Target (SMODS-associated and fused to various effectors domain-containing protein): MTNKFTLGLCQKRHDIKAVDTYIFNDGDIKFPIDPQMLRTTVAKRFHDLGIKQGADLTLFVTGLTPALTAVIRICFKNSITLTLMHYDNDSGNYIPDKIFTGNDVCYDIEYPAWVACP

Starting minibinder, 63 residues: NNPNSVSKDVIDTFILITAEKHDLRREGKLEKKKKELIKKIKKNYDPEYNYPARQIIKILRRL

Computed backbone of the complex, before any changes:
């Protein structure tokens, strides 16, 4: 129950019915883009939401590619199963794309910003 | 160097391919990008002994 999460990536003007919670709320992303700050924000948000190592995240992809790459990196480093929901203009639907499972991902890599903030 | 890690460049490229998968597939570039990265990983790492390299290749093949 508390191991599965469904989030939106970036809050938009048009709400996504399937989500009520976003990783980046309106105004959370500062310009110019700083990828390290985005990763820090993701890690803090995951901590605040109780998203821990080994979690299962479904993420509705909206907004900026740097925000998405920050999430993918944190999930990859922390063995979080990740499914992306991509909007398909042709169908008008979100299409699921499981990117990796927790068992597929690298744990204990030299390069873990989030691991230092459990 | 470290047999249980891969370079930042490899990780960054993998993450970008993953983030742009849908666009790359629509443009007909996804398989080329996957193959290029897999080739680069195998040139610099031995997937039998490097866990991150093995797992990235496994994920790329499934994308």
């Amino acid at each position: 129950m508390t191991n599965k999460f469904t989030l939106g990536l970036c809050q938009k003007r048009h709400d996504i019915k399937a989500v009520d919670t976003y990783i980046f709320n309106d105004g959370d992303i500062k310009f110019p883009i700083d990828p390290q700050m985005l990763r820090t924000t993701v890690a803090k948000r995951f901590h605040d939401l109780g998203i821990k190592q080994g979690a299962d995240l479904t993420l509705f992809v909206t907004g900026l590619t740097p925000a998405l790459t920050a999430v993918i990196r944190i999930c990859f480093k922390n063995s979080i199963t990740l499914t992306l929901m991509h909007y398909d203009n042709d169908s008008g639907n979100y299409i699921p794309d499981k990117i990796f499972t927790g068992n597929d991902v690298c744990y204990d890599i030299e390069y873990p910003a989030w691991v230092a903030c459990p | 160097n470290n047999p249980n890690s891969v370079s930042k460049d490899v990780i960054d490229t993998f993450i970008l391919i993953t983030a742009e998968k849908h666009d790359l597939r629509r443009e007909g570039k996804l398989e080329k990008k996957k193959k290029e990265l897999i080739k680069k990983i195998k040139k610099n790492y031995d997937p039998e002994y490097n866990y991150p390299a093995r797992q990235i290749i496994k994920i790329l093949r499934r994308l």

The site combined a target helix bearing Leu68, Thr69, Ile72, Arg73 and Phe76, strand residues including Asp97, Ile99 and Phe100, and a loop around Asp104. Binder helix 1 lay against the helix and strand, while binder helix 3 reached across to the loop. Each effect on binding below was inferred from how a structure prediction model rated the interface, so structures and outcomes alike were computed, not measured. Every mutant was made from the best binder so far, called the template.

## Mutant 1: p.Lys8Ala/p.Ile15Phe/p.Ala19Ser

In binder helix 1, Lys8 had no stable partner, Ile15 rested against target Thr69 and Ile72, and Ala19 touched target Leu68. Predicted binding was reduced. The mutant could not be placed reliably, so its contacts were unknown. A bulky ring or a new hydroxyl may have disturbed the fit between the helices, but no mutation could be singled out.

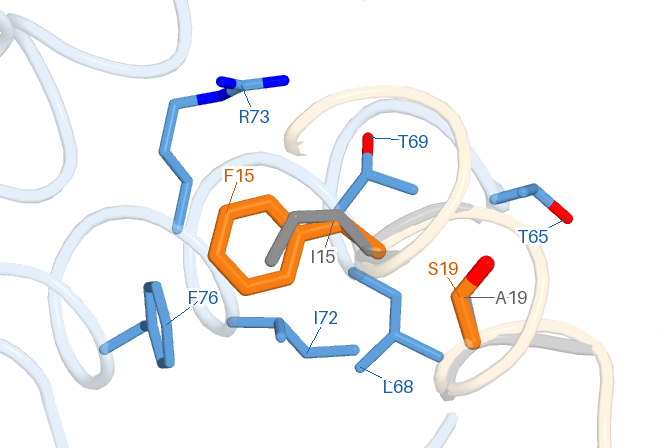
The p.Ile15Phe/p.Ala19Ser mutations overlaid on the template's pose near target Leu68, Thr69 and Ile72, with old side chains gray, new ones orange and target residues blue. Dashes in these pictures mark polar contacts in a single prediction; the description keeps to bonds found in a majority of the models.

## Mutant 2: p.Ser5Thr

Ser5, in the binder's opening loop, made no lasting contact with the target. Adding a methyl group left predicted binding essentially unchanged, and the template was retained. Thr5 found no partner either, although the pose shifted, separating binder Pro52 from target Cys106 and binder Arg62 from the backbone of target Ile99.

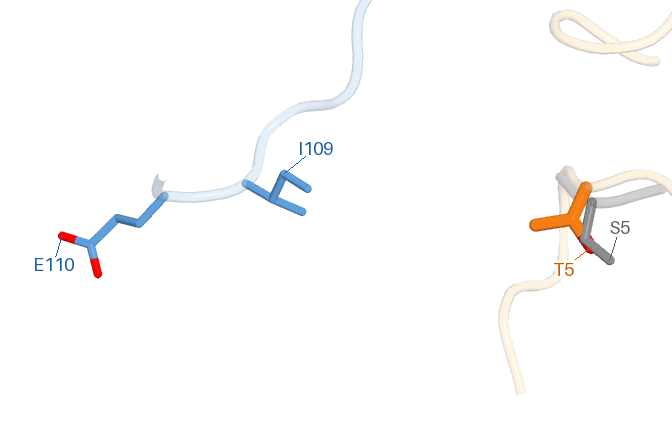
The p.Ser5Thr mutation with target Ile109 and Glu110.

## Mutant 3: p.Asp12Asn

Asp12 in binder helix 1 formed a salt bridge with target Arg73. With the neutral amide, predicted binding stayed about the same, and the mutation was set aside. Asn12 hydrogen-bonded to the same arginine, suggesting that a polar partner could stand in for a charged one.

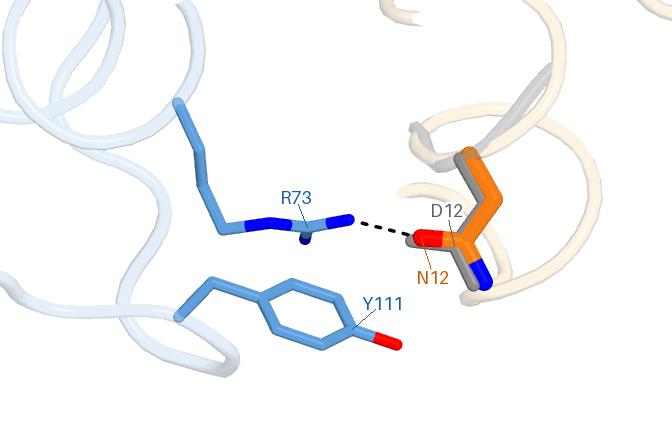
The p.Asp12Asn mutation with target Arg73 and Tyr111.

## Mutant 4: p.Ile11Leu

Ile11 in binder helix 1 only grazed target Arg73. Leucine improved predicted binding, and this mutant became the template. Leu11 lay against target Phe76. Moving the branch point one carbon outward probably let a side chain of equal size meet the aromatic ring.

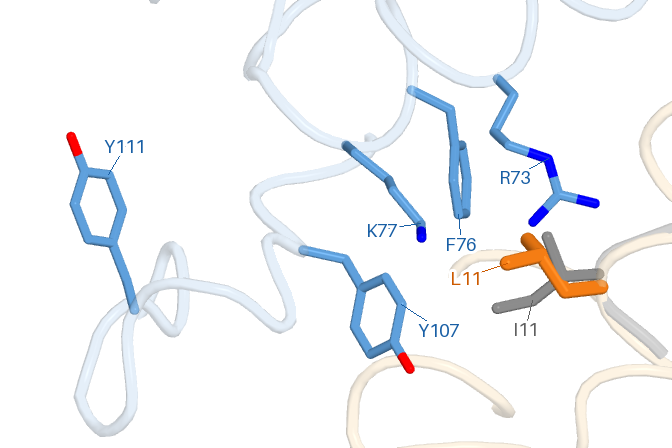
The p.Ile11Leu mutation with target Arg73, Phe76 and Lys77.

## Mutant 5: p.His22Arg

His22 in binder helix 1 leaned on target His86 and hydrogen-bonded to target Asp97. Predicted binding improved, and the mutation was carried forward. Arg22 kept the histidine contact but lost the hydrogen bond, so the contacts did not explain the gain. A positive charge may have suited the nearby acidic surface.

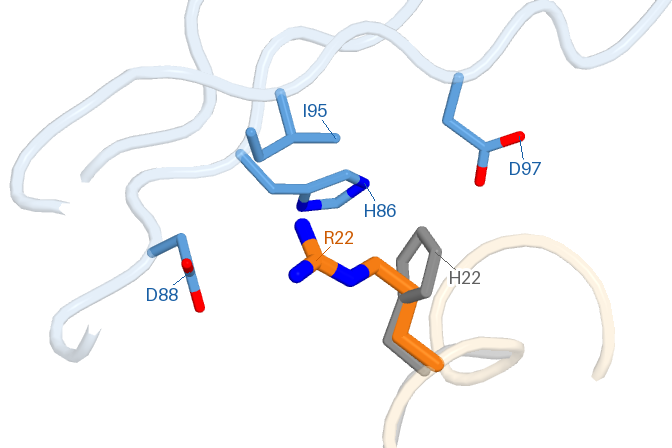
The p.His22Arg mutation with target His86, Asp88 and Asp97.

## Mutant 6: p.Ile15Trp

Binder Ile15 nestled among Thr69, Ile72 and Arg73 of the target helix. Tryptophan greatly reduced predicted binding. No dependable pose emerged, plausibly because the large indole ring could not fit where the two helices approached closely.

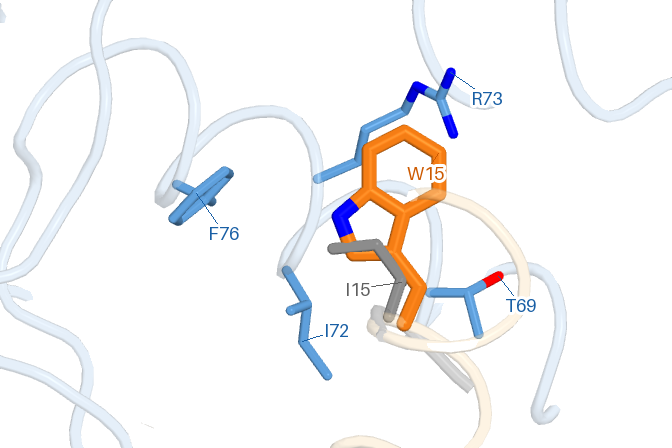
The p.Ile15Trp mutation overlaid on the template's pose, with target Thr69, Ile72 and Arg73.

## Mutant 7: p.Thr18Ile

Thr18 in binder helix 1 sat against target Ile72 and Ile99. Predicted binding improved greatly, making this mutant the new template. Ile18 kept both partners and also reached target Phe100, while binder Tyr51 gained a hydrogen bond to the backbone of target Val105. Replacing a hydroxyl with an ethyl group likely filled this hydrophobic patch better and avoided the cost of burying a polar group.

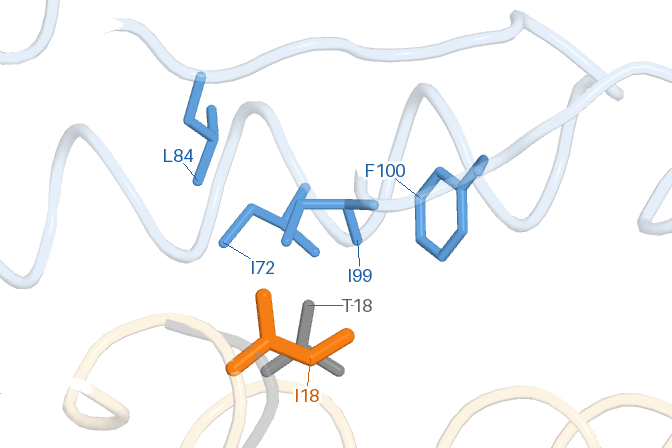
The p.Thr18Ile mutation with target Ile72, Ile99 and Phe100.

## Mutant 8: p.Leu11Trp/p.Ile15Asn/p.Lys21Asn

Binder Leu11 touched target Arg73 and Phe76, binder Ile15 fitted against the same helix, and binder Lys21 paired with target Asp97. The result was a large reduction in predicted binding, with no trustworthy pose. Added bulk, a buried amide and the removal of a charge were all possible causes.

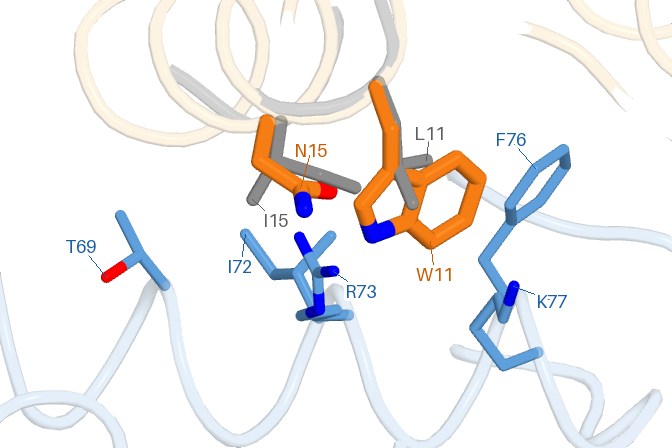
The p.Leu11Trp/p.Ile15Asn mutations overlaid on the template's pose, with target Ile72, Arg73 and Phe76.

## Mutant 9: p.Lys8Glu

Binder Lys8 still lacked a regular partner. Reversing its charge made little difference to predicted binding, so lysine stayed. Glu8 formed a salt bridge with target Arg73, but binder Leu11 lost touch with that arginine, and hydrogen bonds to the backbone of target Asn103 and Val105 disappeared. The gain and losses may have cancelled.

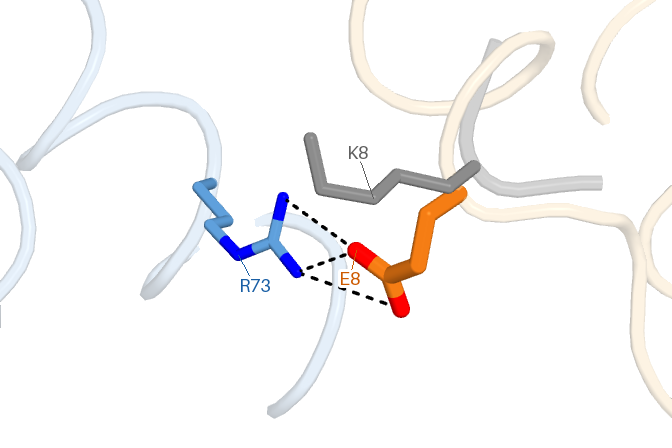
The p.Lys8Glu mutation with target Arg73.

## Mutant 10: p.Lys21Arg/p.Ile56Val/p.Arg62Tyr

Binder Lys21 paired with target Asp97. In binder helix 3, Ile56 touched target Phe76, while Arg62 made a salt bridge to target Asp104 and a hydrogen bond to the backbone of target Ile99. Predicted binding was sharply reduced. Arg21 and Val56 preserved their predecessors' contacts, whereas Tyr62 merely brushed target Thr101. That made position 62 the likeliest cause, though this mutant did not isolate it.

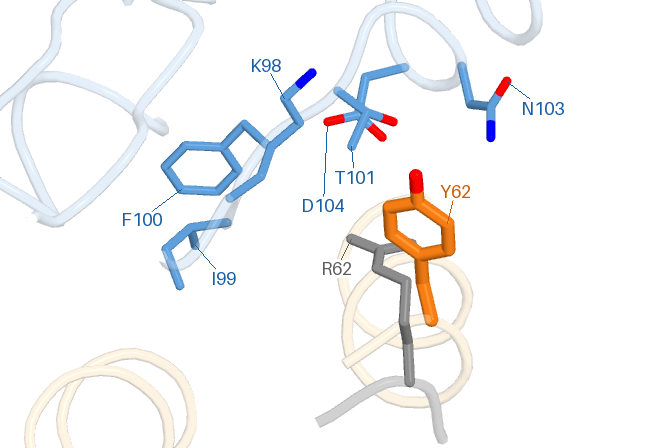
The p.Arg62Tyr mutation with target Ile99, Thr101 and Asp104.

## Mutant 11: p.Arg62His

Binder Arg62 linked helix 3 to target Ile99 and Asp104. With histidine in its place, predicted binding was reduced. His62 made no persistent contact, and binder Phe14 parted from target Phe100. Shorter and mostly neutral, histidine probably could supply neither arginine's reach nor its charge.

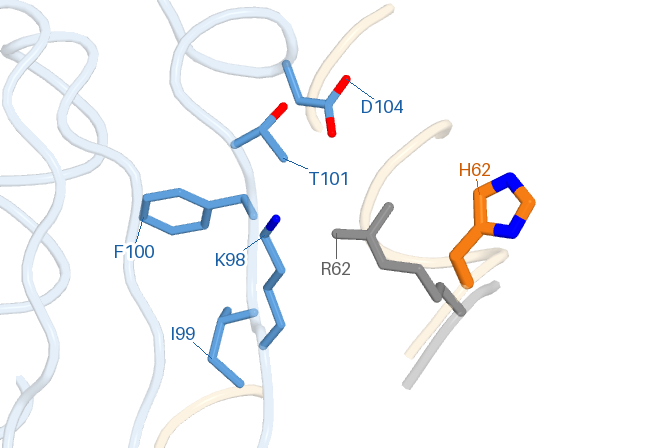
The p.Arg62His mutation with target Ile99, Phe100 and Asp104.

## Mutant 12: p.Ala19Leu

The methyl group of binder Ala19 rested on target Leu68. Enlarging it to leucine reduced predicted binding severely. Leu19 touched both Leu68 and Ile72 of the target, but binder helix 3 lost polar links to the target loop, including the salt bridge from binder Lys58 to target Asp104. The extra bulk may have acted as a wedge, gaining local contact at the expense of the overall fit.

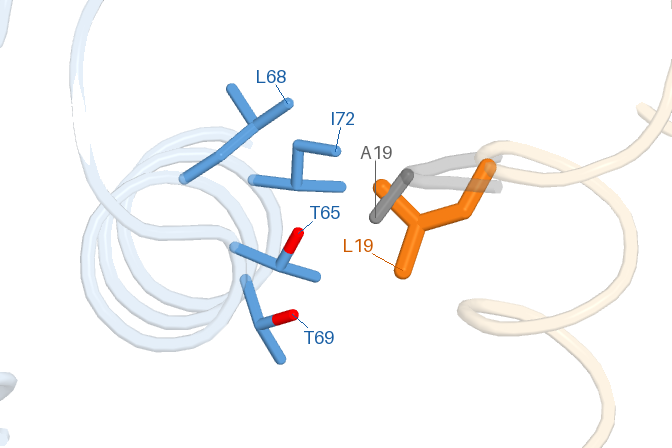
The p.Ala19Leu mutation with target Thr65, Leu68 and Ile72.

## Mutant 13: p.Phe14Ile/p.Ile15His/p.Ile56Leu

Binder Phe14 lay against target Phe76 and Phe100, binder Ile15 against target Thr69, Ile72 and Arg73, and binder Ile56 against target Phe76. Predicted binding was greatly reduced, and the binder's placement became uncertain. A polar ring at position 15 or altered packing around the target's phenylalanines could have been responsible.

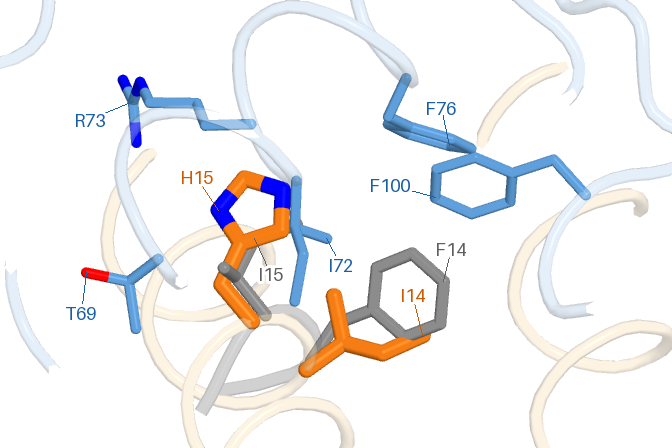
The p.Phe14Ile/p.Ile15His mutations overlaid on the template's pose, with target Ile72, Phe76 and Phe100.

## Mutant 14: p.Leu11Trp/p.Ile15Asp/p.Arg22Ser

Binder Leu11 and Ile15 covered part of the target helix, while binder Arg22 touched and hydrogen-bonded to target His86. A steep reduction in predicted binding followed, without a reliable pose. Burying a carboxylate at position 15 was probably costly, but that effect could not be separated from those of the bulkier Trp11 and shorter Ser22.

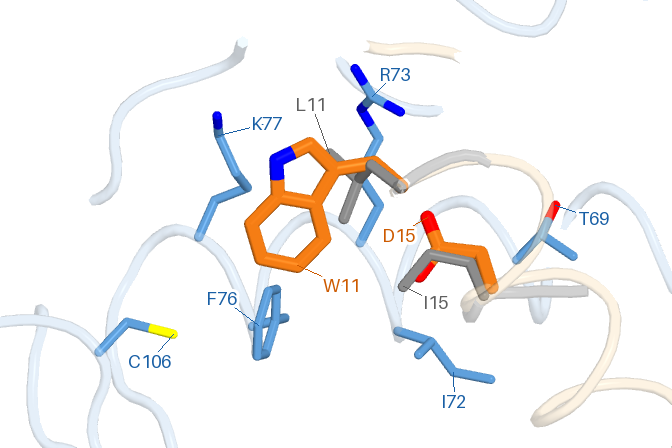
The p.Leu11Trp/p.Ile15Asp mutations overlaid on the template's pose, with target Thr69, Ile72, Arg73 and Phe76.

## Mutant 15: p.Arg62Tyr

Binder Arg62, the partner of target Ile99 and Asp104, was now changed to tyrosine alone. This strongly reduced predicted binding. Tyr62 only skimmed target Ile99, replacing neither the salt bridge nor the hydrogen bond, which likely explained the loss. This mutation by itself was therefore enough to cause a setback like that of mutant 10.

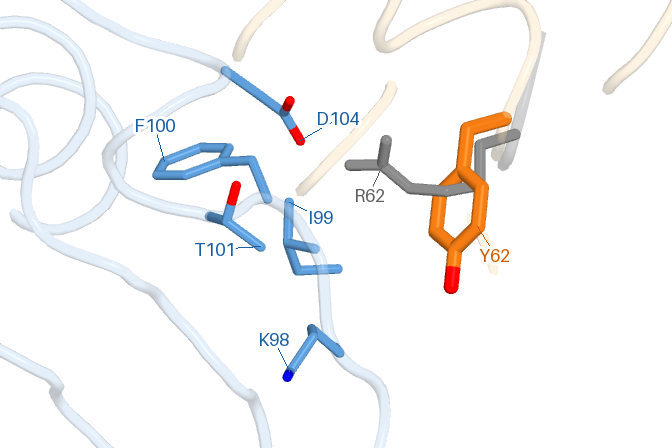
The p.Arg62Tyr mutation with target Lys98, Ile99 and Asp104.

## Mutant 16: p.Gln55Ser

Gln55 in binder helix 3 lay against target Asp104 and hydrogen-bonded to the target backbone there and at Asn103. Predicted binding held roughly level, and the template was kept. Ser55 retained the backbone bond to target Asp104 and touched target Phe76, which perhaps offset its shorter reach.

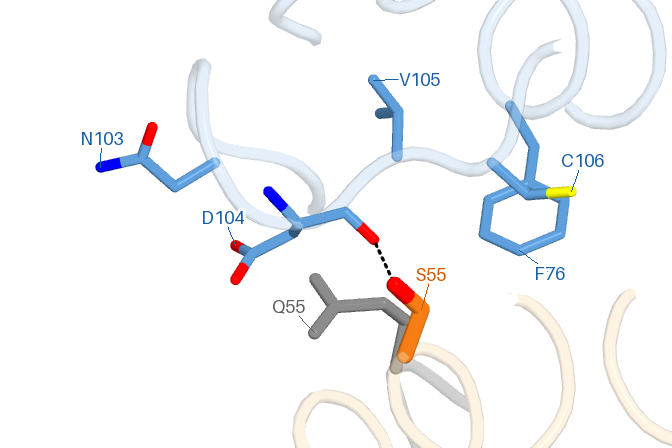
The p.Gln55Ser mutation with target Phe76, Asn103 and Asp104.

## Mutant 17: p.Tyr51Arg/p.Pro52Thr/p.Gln55Ser

In binder helix 3, Tyr51 touched target Cys106 and hydrogen-bonded to the backbone of target Val105, Pro52 had no consistent partner, and Gln55 held target Asn103 and Asp104. Together the mutations improved predicted binding, and all were kept.

Arg51 lay against target Tyr107. Thr52 contacted target Phe76 and Asp108 and hydrogen-bonded to the backbone of target Tyr107 and Asp108, while Ser55 made only glancing contacts. Binder Asn2 and Asn4 also engaged target Tyr107, although binder Lys58 lost its salt bridge. Unlike proline, threonine can donate hydrogen bonds, which may have helped secure the target loop. Since p.Gln55Ser alone had been neutral, the gain probably involved position 51, position 52 or both.

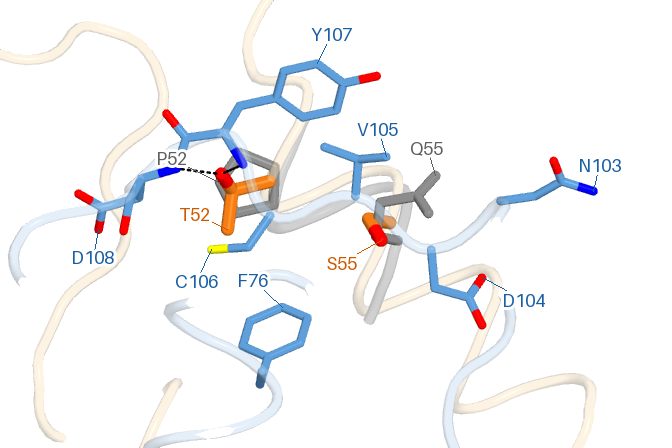
The p.Pro52Thr/p.Gln55Ser mutations with target Phe76, Asp104, Tyr107 and Asp108.

## The final design and its interface

Mutant 17 was the best design overall, with predicted binding greatly improved over the start. It carried p.Ile11Leu/p.Thr18Ile/p.His22Arg/p.Tyr51Arg/p.Pro52Thr/p.Gln55Ser.

Final sequence: NNPNSVSKDVLDTFILIIAEKRDLRREGKLEKKKKELIKKIKKNYDPEYNRTARSIIKILRRL

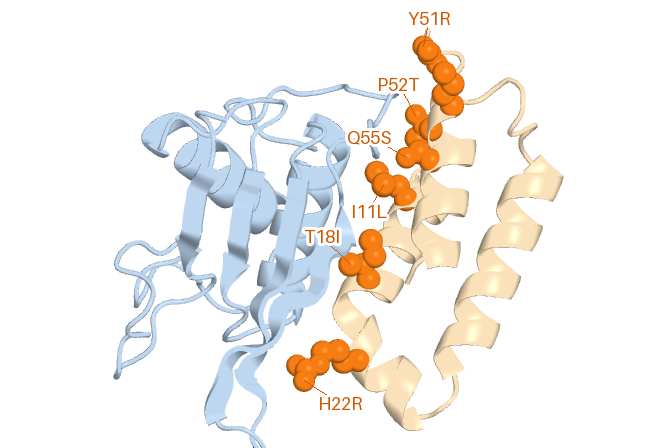
The whole final complex, with the target pale blue, the binder pale orange and side chains that differ from the start as orange spheres.

The predictions favored a closely fitted hydrophobic core. In binder helix 1, that meant leucine at 11 against target Phe76, isoleucine at 15 and a small alanine at 19 against the target helix, and especially isoleucine at 18 over target Ile72, Ile99 and Phe100. Binder Phe14, Ile56 and Ile59 completed the modelled core, though none was tested alone.

Around it, the predictions favored arginine at binder position 62, reaching target Asp104 and the Ile99 backbone, and arginine at 22 beside target His86. Binder Arg51, Thr52 and Ser55 were favored as a set along the target loop, while positions 5, 8, 12 and 55 tolerated the single mutations tried.

The changes to avoid, as predicted, were tryptophan at binder position 15, leucine at 19, and histidine or tyrosine at 62. Every mutant that replaced binder Ile15 lost its reliable pose, so polar and other aromatic residues there also looked risky, although they were tested only alongside other mutations.